User: What is the target, and where does the binder sit?

Reply: The target is the ribonuclease VapC. The site is mostly helical, with hydrophobic patches bordered by charged residues. All structures and binding outcomes here are computed predictions, not measurements.

User: The target sequence is: MIGLDTNVLVRYMAQDDPIQSKIATDFIERRLTDSDPGFTSIVAMAETAWVLQHAYGLSGAEVARAIERTLQTDVLVVENEQEIFTATVALREGRGSFADALIAALGARAGCSATVTFDRRALRLPGFELLSVP

The starting 69-residue minibinder is: QRRRLRPSDFIDKDEVSDSALDNVEAFLDELDAGEDDDEEVGGFGFSRATLRSFARSAARPLRKKRARQ

Predicted starting complex, target first:
């Protein structure tokens, strides 16, 4: 099993570099198999979502689609698939950033009753509470 | 239900929003305002140079599409 860095995933998805996109495509489509898959960590997935949004200018729905497709492909193993999916739902609904939704989802998986934040914008997402002076 | 997917299943270039180019150009302007190509941008340790490479690659086909319209 081989780990995939964010730039390999992005070049594969975007097909926007004539050299690196071809190399990524050959690796993912010819060398990875169901029995010897690629691994995508939670950090790589959060980085991918960020890059697609900011450097590629994609909408929340477009980013969510790209991430959801990684959960569906037979040659990739995605770390914490349930939390990743929860974060794509938040992104489609415009409730906040992929990373914030993922933070709250990971906290809930760990048994946290809430995730505290100073950022009022995160309160649009389930699981956050404002950390303030009583 | 895992299955074999193609790049267009992840990003369908024909369905990408028309505003994507405007977003990419704004992002490139932010990167060009920075002084240090090795400075990390965002929370994830991407260098400014790496992000500029992504954004320039994203912009090329979008600029061509807009020019035909």
């Amino acid at each position: 099993m081989i780990g995939l860095d964010t730039n390999v995933l992005v070049r594969y998805m975007a097909q926007d570099d004539p050299i690196q996109s071809k190399i990524a495509t050959d690796f993912i489509e010819r060398r990875l198999t169901d029995s010897d898959p690629g691994f995508t960590s939670i950090v790589a997935m959060a980085e991918t979502a960020w890059v697609l949004q900011h450097a590629y200018g994609l909408s929340g729905a477009e980013v969510a689609r790209a991430i959801e497709r990684t959960l569906q492909t037979d040659v990739l193993v995605v770390e914490n698939e349930q939390e990743i999916f929860t974060a794509t739902v938040a992104l489609r609904e415009g409730r906040g950033s992929f990373a914030d939704a993922l933070i709250a989802a990971l906290g809930a998986r760990a048994g946290c009753s809430a995730t505290v934040t100073f950022d009022r914008r995160a309160l649009r997402l389930p699981g956050f509470e404002l950390l303030s002076v009583p | 239900q895992r299955r074999r997917l193609r790049p267009s299943d992840f990003i369908d270039k024909d369905e990408v929003s028309d505003s994507a180019l405007d977003n990419v150009e704004a992002f490139l302007d932010e990167l060009d305002a920075g002084e240090d190509d090795d400075e990390e941008v965002g929370g994830f340790g991407f260098s400014r140079a790496t992000l500029r490479s992504f954004a320039r690659s994203a912009a090329r086909p979008l600029r061509k599409k807009r020019a035909r319209q």

Trial 1 takes this as the reference. R4K: good idea or bad idea for binding?

Reply: Bad idea; predicted binding drops. The binder's Arg4 forms a salt bridge with target Asp74, whereas lysine finds no lasting partner. Charge alone seems insufficient, perhaps because arginine's broad guanidinium group meets the carboxylate more easily.

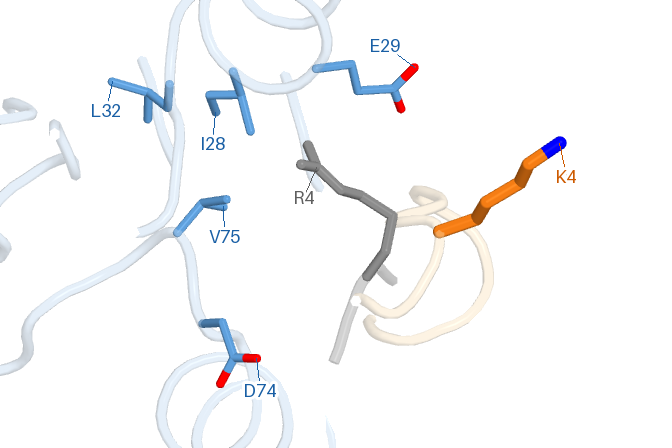
R4K near target Asp74 and Val75, with the old side chain gray, the new one orange and target residues blue. Each close-up shows one of several predicted models, with close polar atoms joined by dashes; the text goes by what most predictions agree on, which may be fewer bonds.

User: In the model, does S8A tighten or loosen the complex?

Reply: Neither; the modelled complex holds about as well. Serine and alanine both just graze target Arg65, so the hydroxyl appears dispensable. The reference keeps Ser8.

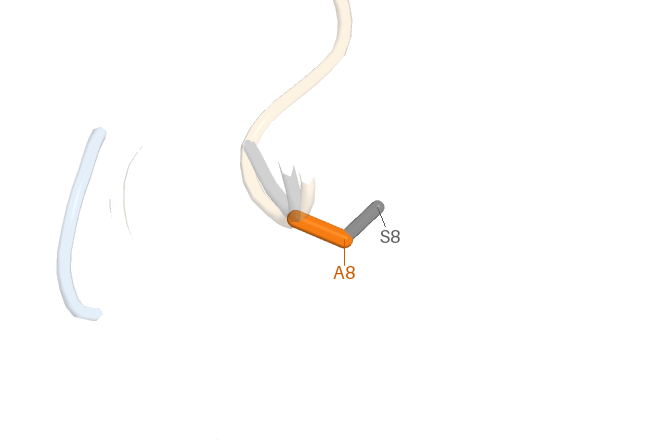
S8A, with no target residue close enough to draw.

User: Does G45F make this a weaker binder?

Reply: Yes, weaker in the prediction. The binder's Gly45 has no stable contact, and phenylalanine only brushes target Glu47, while binder Ser53 loses its hydrogen bond to target Arg11. The loop may need glycine's flexibility.

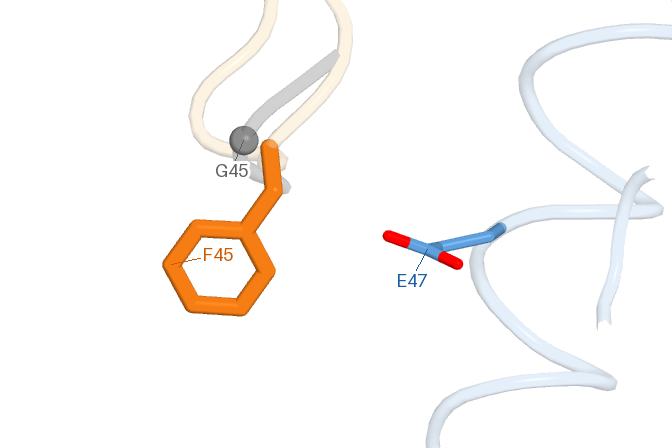
G45F beside target Glu47.

User: K13W/N23R/F27Y: good idea or bad idea?

Reply: Good idea; predicted affinity rises, and this becomes the reference. Trp13 keeps lysine's hydrogen bond to the target's Ala14 backbone, loses the one to Gln15, and lays its ring against Ala14 and Tyr56. Arg23 meets target Gly57 just as asparagine does. Tyr27 retains target His54 and Ala55 but leaves Trp50, which binder Phe46 picks up. The added aromatic packing may help, but no swap is tested alone.

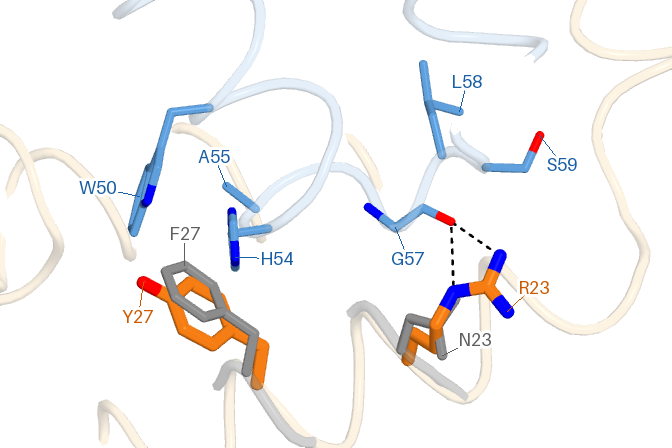
F27Y and N23R near target Trp50, His54, Ala55 and Gly57.

User: Does R6M/G42I/S57H tighten or loosen the complex?

Reply: It loosens the modelled complex. Binder positions 6 and 42 lose their faint contacts. His57 hydrogen-bonds to target Arg11 and Asp17, but binder Ser53 and Ala58 lose their bonds to target Arg11 and Asp16. Histidine may crowd its neighbours, though any of the swaps could be responsible.

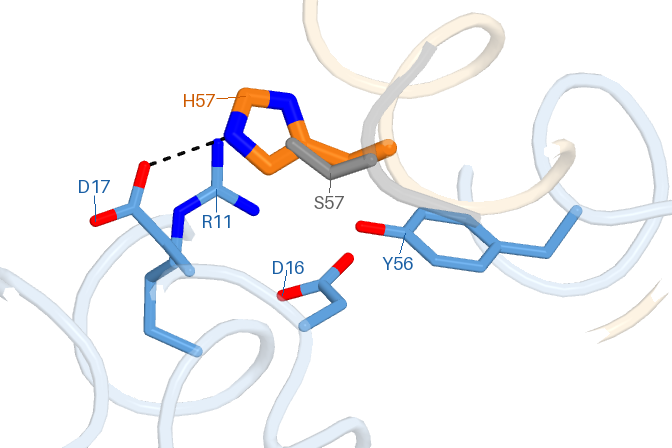
S57H among target Arg11, Asp16, Asp17 and Tyr56.

User: Would S57E make it a weaker binder?

Reply: Yes, far weaker, as predicted. The binder's Ser57 hydrogen-bonds to target Arg11 and rests against Asp16. Glutamate loses that bond and brings negative charge close to target Asp17, and the bonds from binder Ser53 and Ala58 also go. Repulsion from this acidic loop is a likely cause.

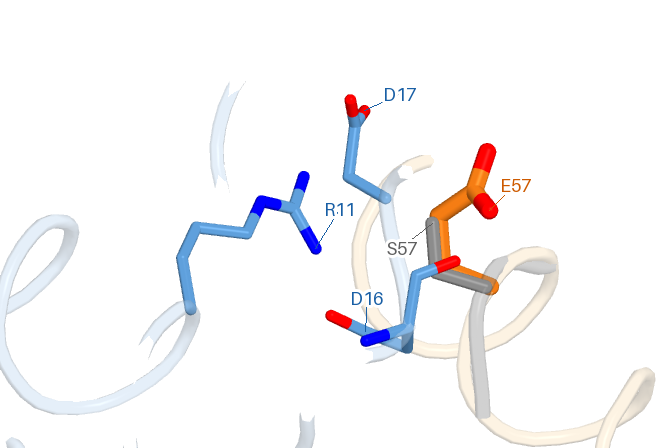
S57E near target Arg11, Asp16 and Asp17.

User: Is S53N a good idea or a bad one?

Reply: A good one; computed affinity rises, and Asn53 joins the reference. Both residues hydrogen-bond to target Arg11. The longer amide may offer better geometry, but the contacts show no clear reason for the gain.

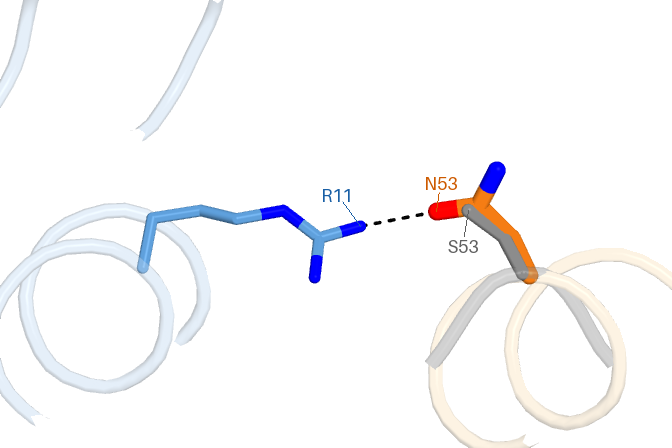
S53N beside target Arg11.

User: Does R23N/Y27F/R60A tighten or loosen things?

Reply: It loosens the predicted complex. Binder positions 23 and 27 regain their starting residues and contacts. Ala60 cannot make arginine's hydrogen bond to the target's Asp16 backbone, and binder Pro61 slips off Asp16 too. That loss may matter, but it cannot be separated from the reversions.

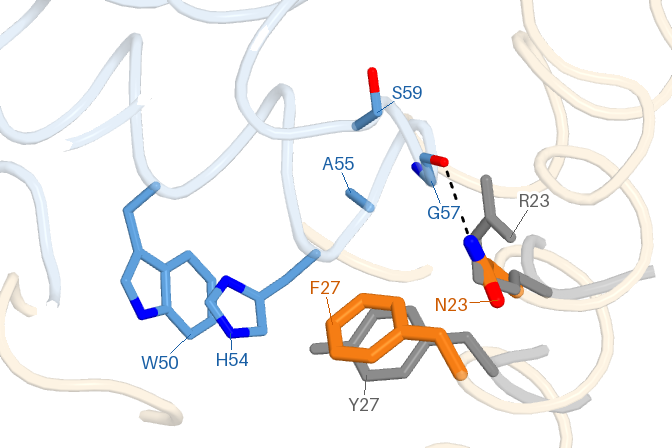
Y27F and R23N near target Trp50, His54, Ala55 and Gly57.

User: Is the binder weaker with P61D?

Reply: Yes, it is predicted to be weaker. Proline and aspartate both lie against target Asp16, so the contacts explain little. Placing one carboxylate beside another may be costly, as may losing proline's rigidity.

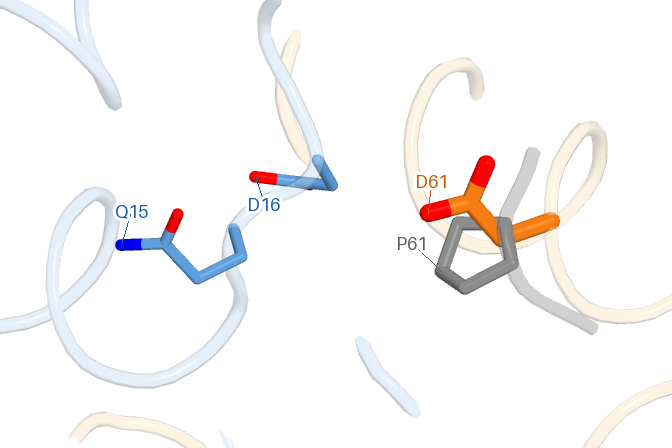
P61D beside target Gln15 and Asp16.

User: S8G/D9E/F10K: good idea or bad?

Reply: Bad; predicted binding drops sharply, and the model cannot place the binder reliably. In the reference, Asp9's backbone hydrogen-bonds to target Arg65 and Arg69, and Phe10 nestles among target Tyr12, Met13, Ala66, Arg69 and Thr70. A charged lysine in that largely hydrophobic pocket is the main suspect, though the swaps come together.

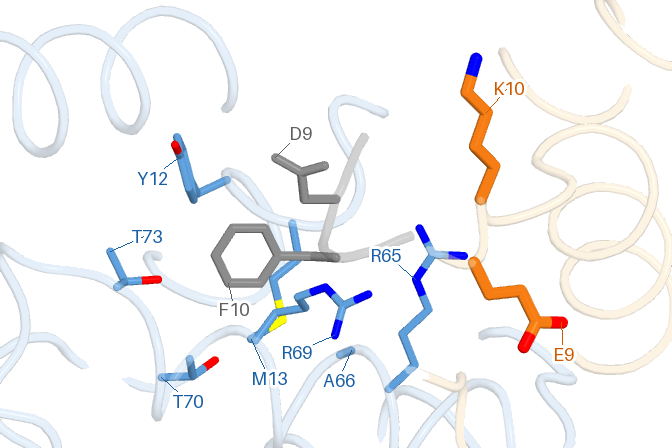
F10K and D9E laid onto the earlier design's pose, near target Tyr12, Met13, Arg65 and Arg69.

User: Does F54Y tighten or loosen the complex?

Reply: It tightens the modelled complex, and Tyr54 enters the reference. The ring stays against target Val10, Val51 and Tyr56 while giving up Asn7 and Arg11. A hydroxyl may suit the polar rim of this hydrophobic patch, but no new hydrogen bond appears to explain the gain.

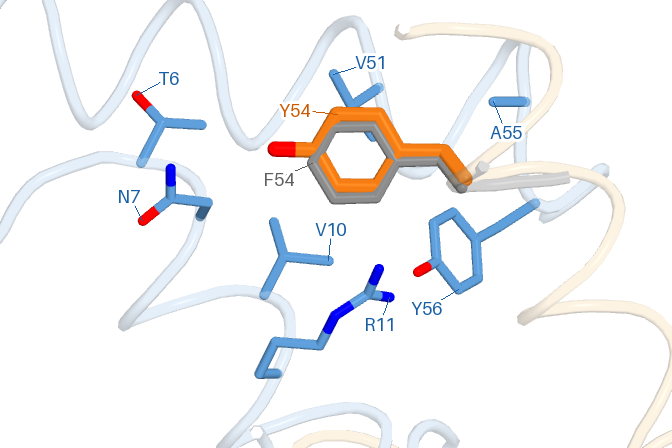
F54Y among target Asn7, Val10, Arg11, Val51 and Tyr56.

User: Might R6N/P7L/L51M make it a weaker binder?

Reply: Yes, the prediction is weaker. Asn6 only skims the target, Leu7 keeps proline's contacts with target Tyr12 and Gln15, and Met51 keeps leucine's with Trp50. However, binder Arg2 shifts from target Thr73 and Asp74 toward Ile28, Glu29 and Leu32. Losing proline's stiffness could unsettle this tail, though that swap is not isolated.

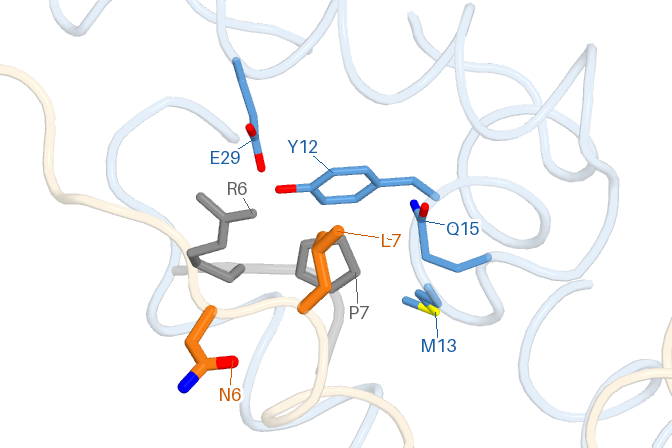
P7L and R6N near target Tyr12, Gln15 and Glu29.

User: And S57G, good idea or bad?

Reply: Neither, really; predicted binding holds steady, and Ser57 stays. Serine now just leans on target Asp16, while glycine hardly reaches Asp16 or Arg11. This side chain apparently contributes little, so the glutamate penalty probably reflects what glutamate adds.

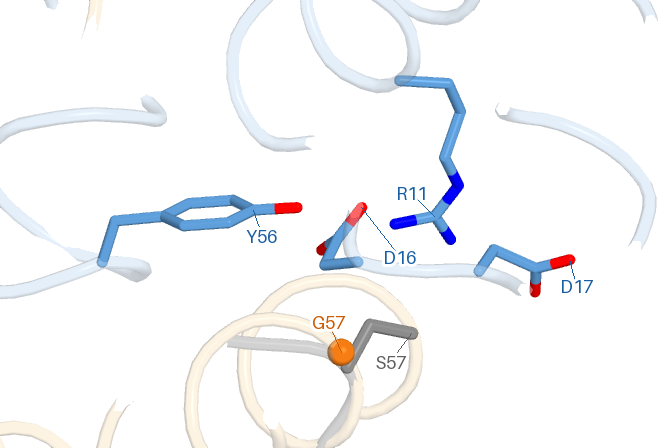
S57G near target Arg11, Asp16 and Asp17.

User: Does L5F/F44Q/S57I tighten or loosen the complex?

Reply: It loosens the modelled complex greatly. Phe5 keeps leucine's contacts with target Arg69, Gln72 and Thr73. Gln44 holds target Trp50 but loses the ring's contacts with Ala46 and Glu47, and Ile57 puts a hydrophobic branch against target Arg11 and Asp16. Those last swaps both look ill-suited, but their shares are unknown.

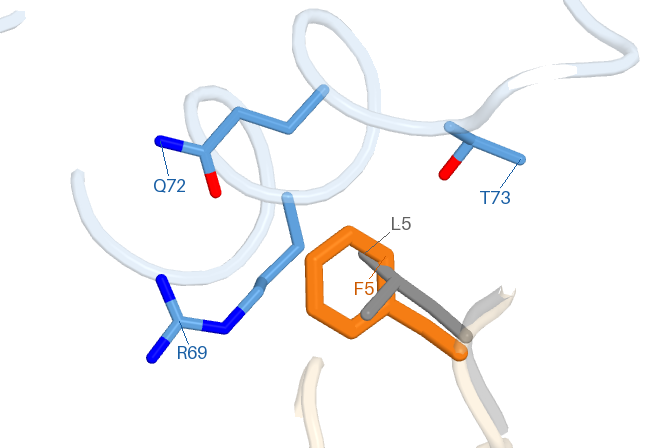
L5F beside target Arg69, Gln72 and Thr73.

User: Does R2F leave the binder weaker?

Reply: Yes, weaker according to the model. The binder's Arg2 lies along target Gln72 and Asp74 and hydrogen-bonds to the backbone of Thr73 and Leu76. Phenylalanine cannot donate those bonds and loses contact, and binder Arg3 and Leu5 lose backbone bonds as well. Arg2 seems to pin the tail down.

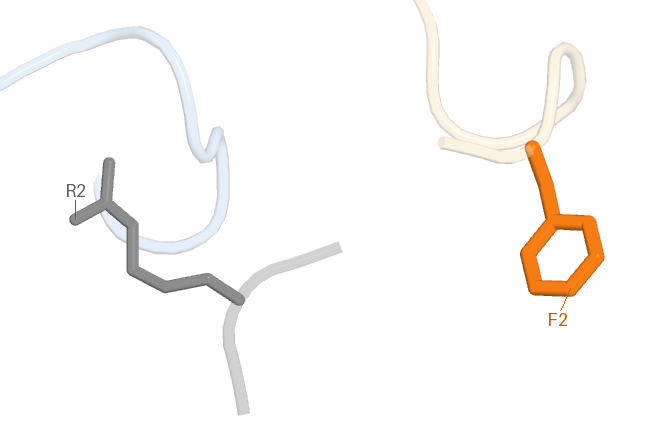
R2F, with the old binder laid onto the new pose and no target residue close enough to draw.

User: F10Y/E15R/S57R: good idea or bad idea?

Reply: Bad idea; computed binding falls. Tyr10 fills the same pocket as phenylalanine and adds hydrogen bonds to target Arg65 and Thr73. Position 15 still only grazes target Glu62. Arg57 forms a salt bridge with target Asp17 but sits near the like-charged Arg11. That repulsion, or burying a hydroxyl, may outweigh the new bonds.

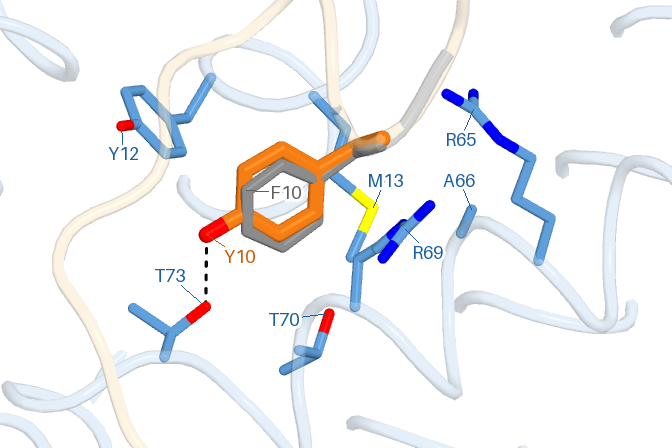
F10Y among target Tyr12, Met13, Arg65, Ala66 and Thr73.

User: Does I11W/F46Y/S57N tighten or loosen the complex?

Reply: It loosens the predicted complex. Trp11 keeps isoleucine's contacts with target Met13, Ala14, Leu52 and Leu58 and reaches Ala66. Tyr46 adds a hydrogen bond to target Glu47, and Asn57 stays against Asp16. Yet binder Asp9, Val16 and Pro61 lose contacts. Tryptophan may push the loop outward, though no swap can be singled out.

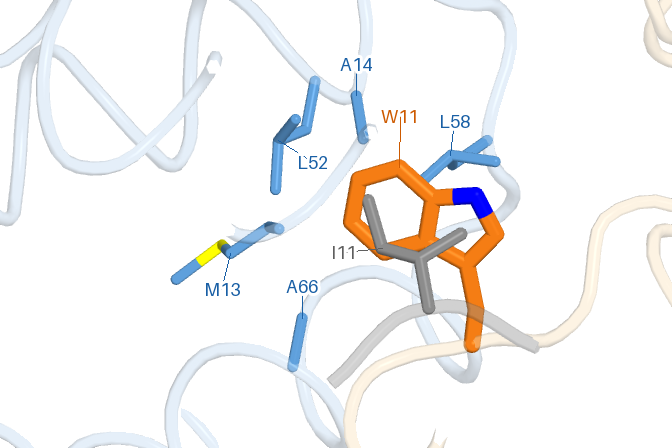
I11W among target Met13, Ala14, Leu52, Leu58 and Ala66.

User: Would F44D make it a weaker binder?

Reply: Yes, a weaker predicted binder. Phe44 covers target Ala46, Glu47 and Trp50, while aspartate keeps only Trp50, as glutamine does. A small acid probably offers too little nonpolar surface here.

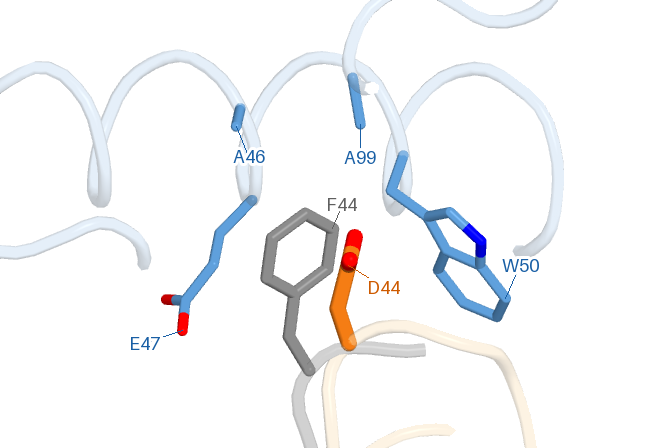
F44D near target Ala46, Glu47, Trp50 and Ala99.

User: Which design is best overall?

Reply: The one carrying K13W/N23R/F27Y/S53N/F54Y, predicted to bind far better than the start, with a confidently modelled interface.

Its sequence is: QRRRLRPSDFIDWDEVSDSALDRVEAYLDELDAGEDDDEEVGGFGFSRATLRNYARSAARPLRKKRARQ

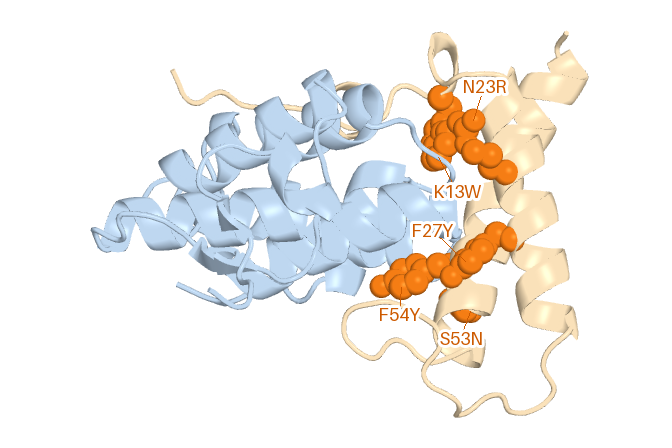
The final complex, target pale blue and binder pale orange, with side chains that differ from the start as orange spheres.

User: So what does this target want from a binder?

Reply: The predictions favor hydrophobic anchors with polar contacts around them. The binder's Phe10 and Ile11 cover the region around target Met13, Phe44 and Phe46 lie against target Trp50, and Tyr54 meets target Val10, Val51 and Tyr56. Trp13, Arg23 and Tyr27 are favored as a set. At the edges, the model prefers arginines at binder positions 2 and 4 near target Asp74, and asparagine at 53 for target Arg11.

It also favors keeping Gly45 and Pro61, with a small, neutral residue at 57. It disfavors acids facing target Asp16 and Asp17, polar replacements for Phe44 and, less certainly, charge at position 10. Extra hydrogen bonds or bulk do not by themselves ensure better predicted binding.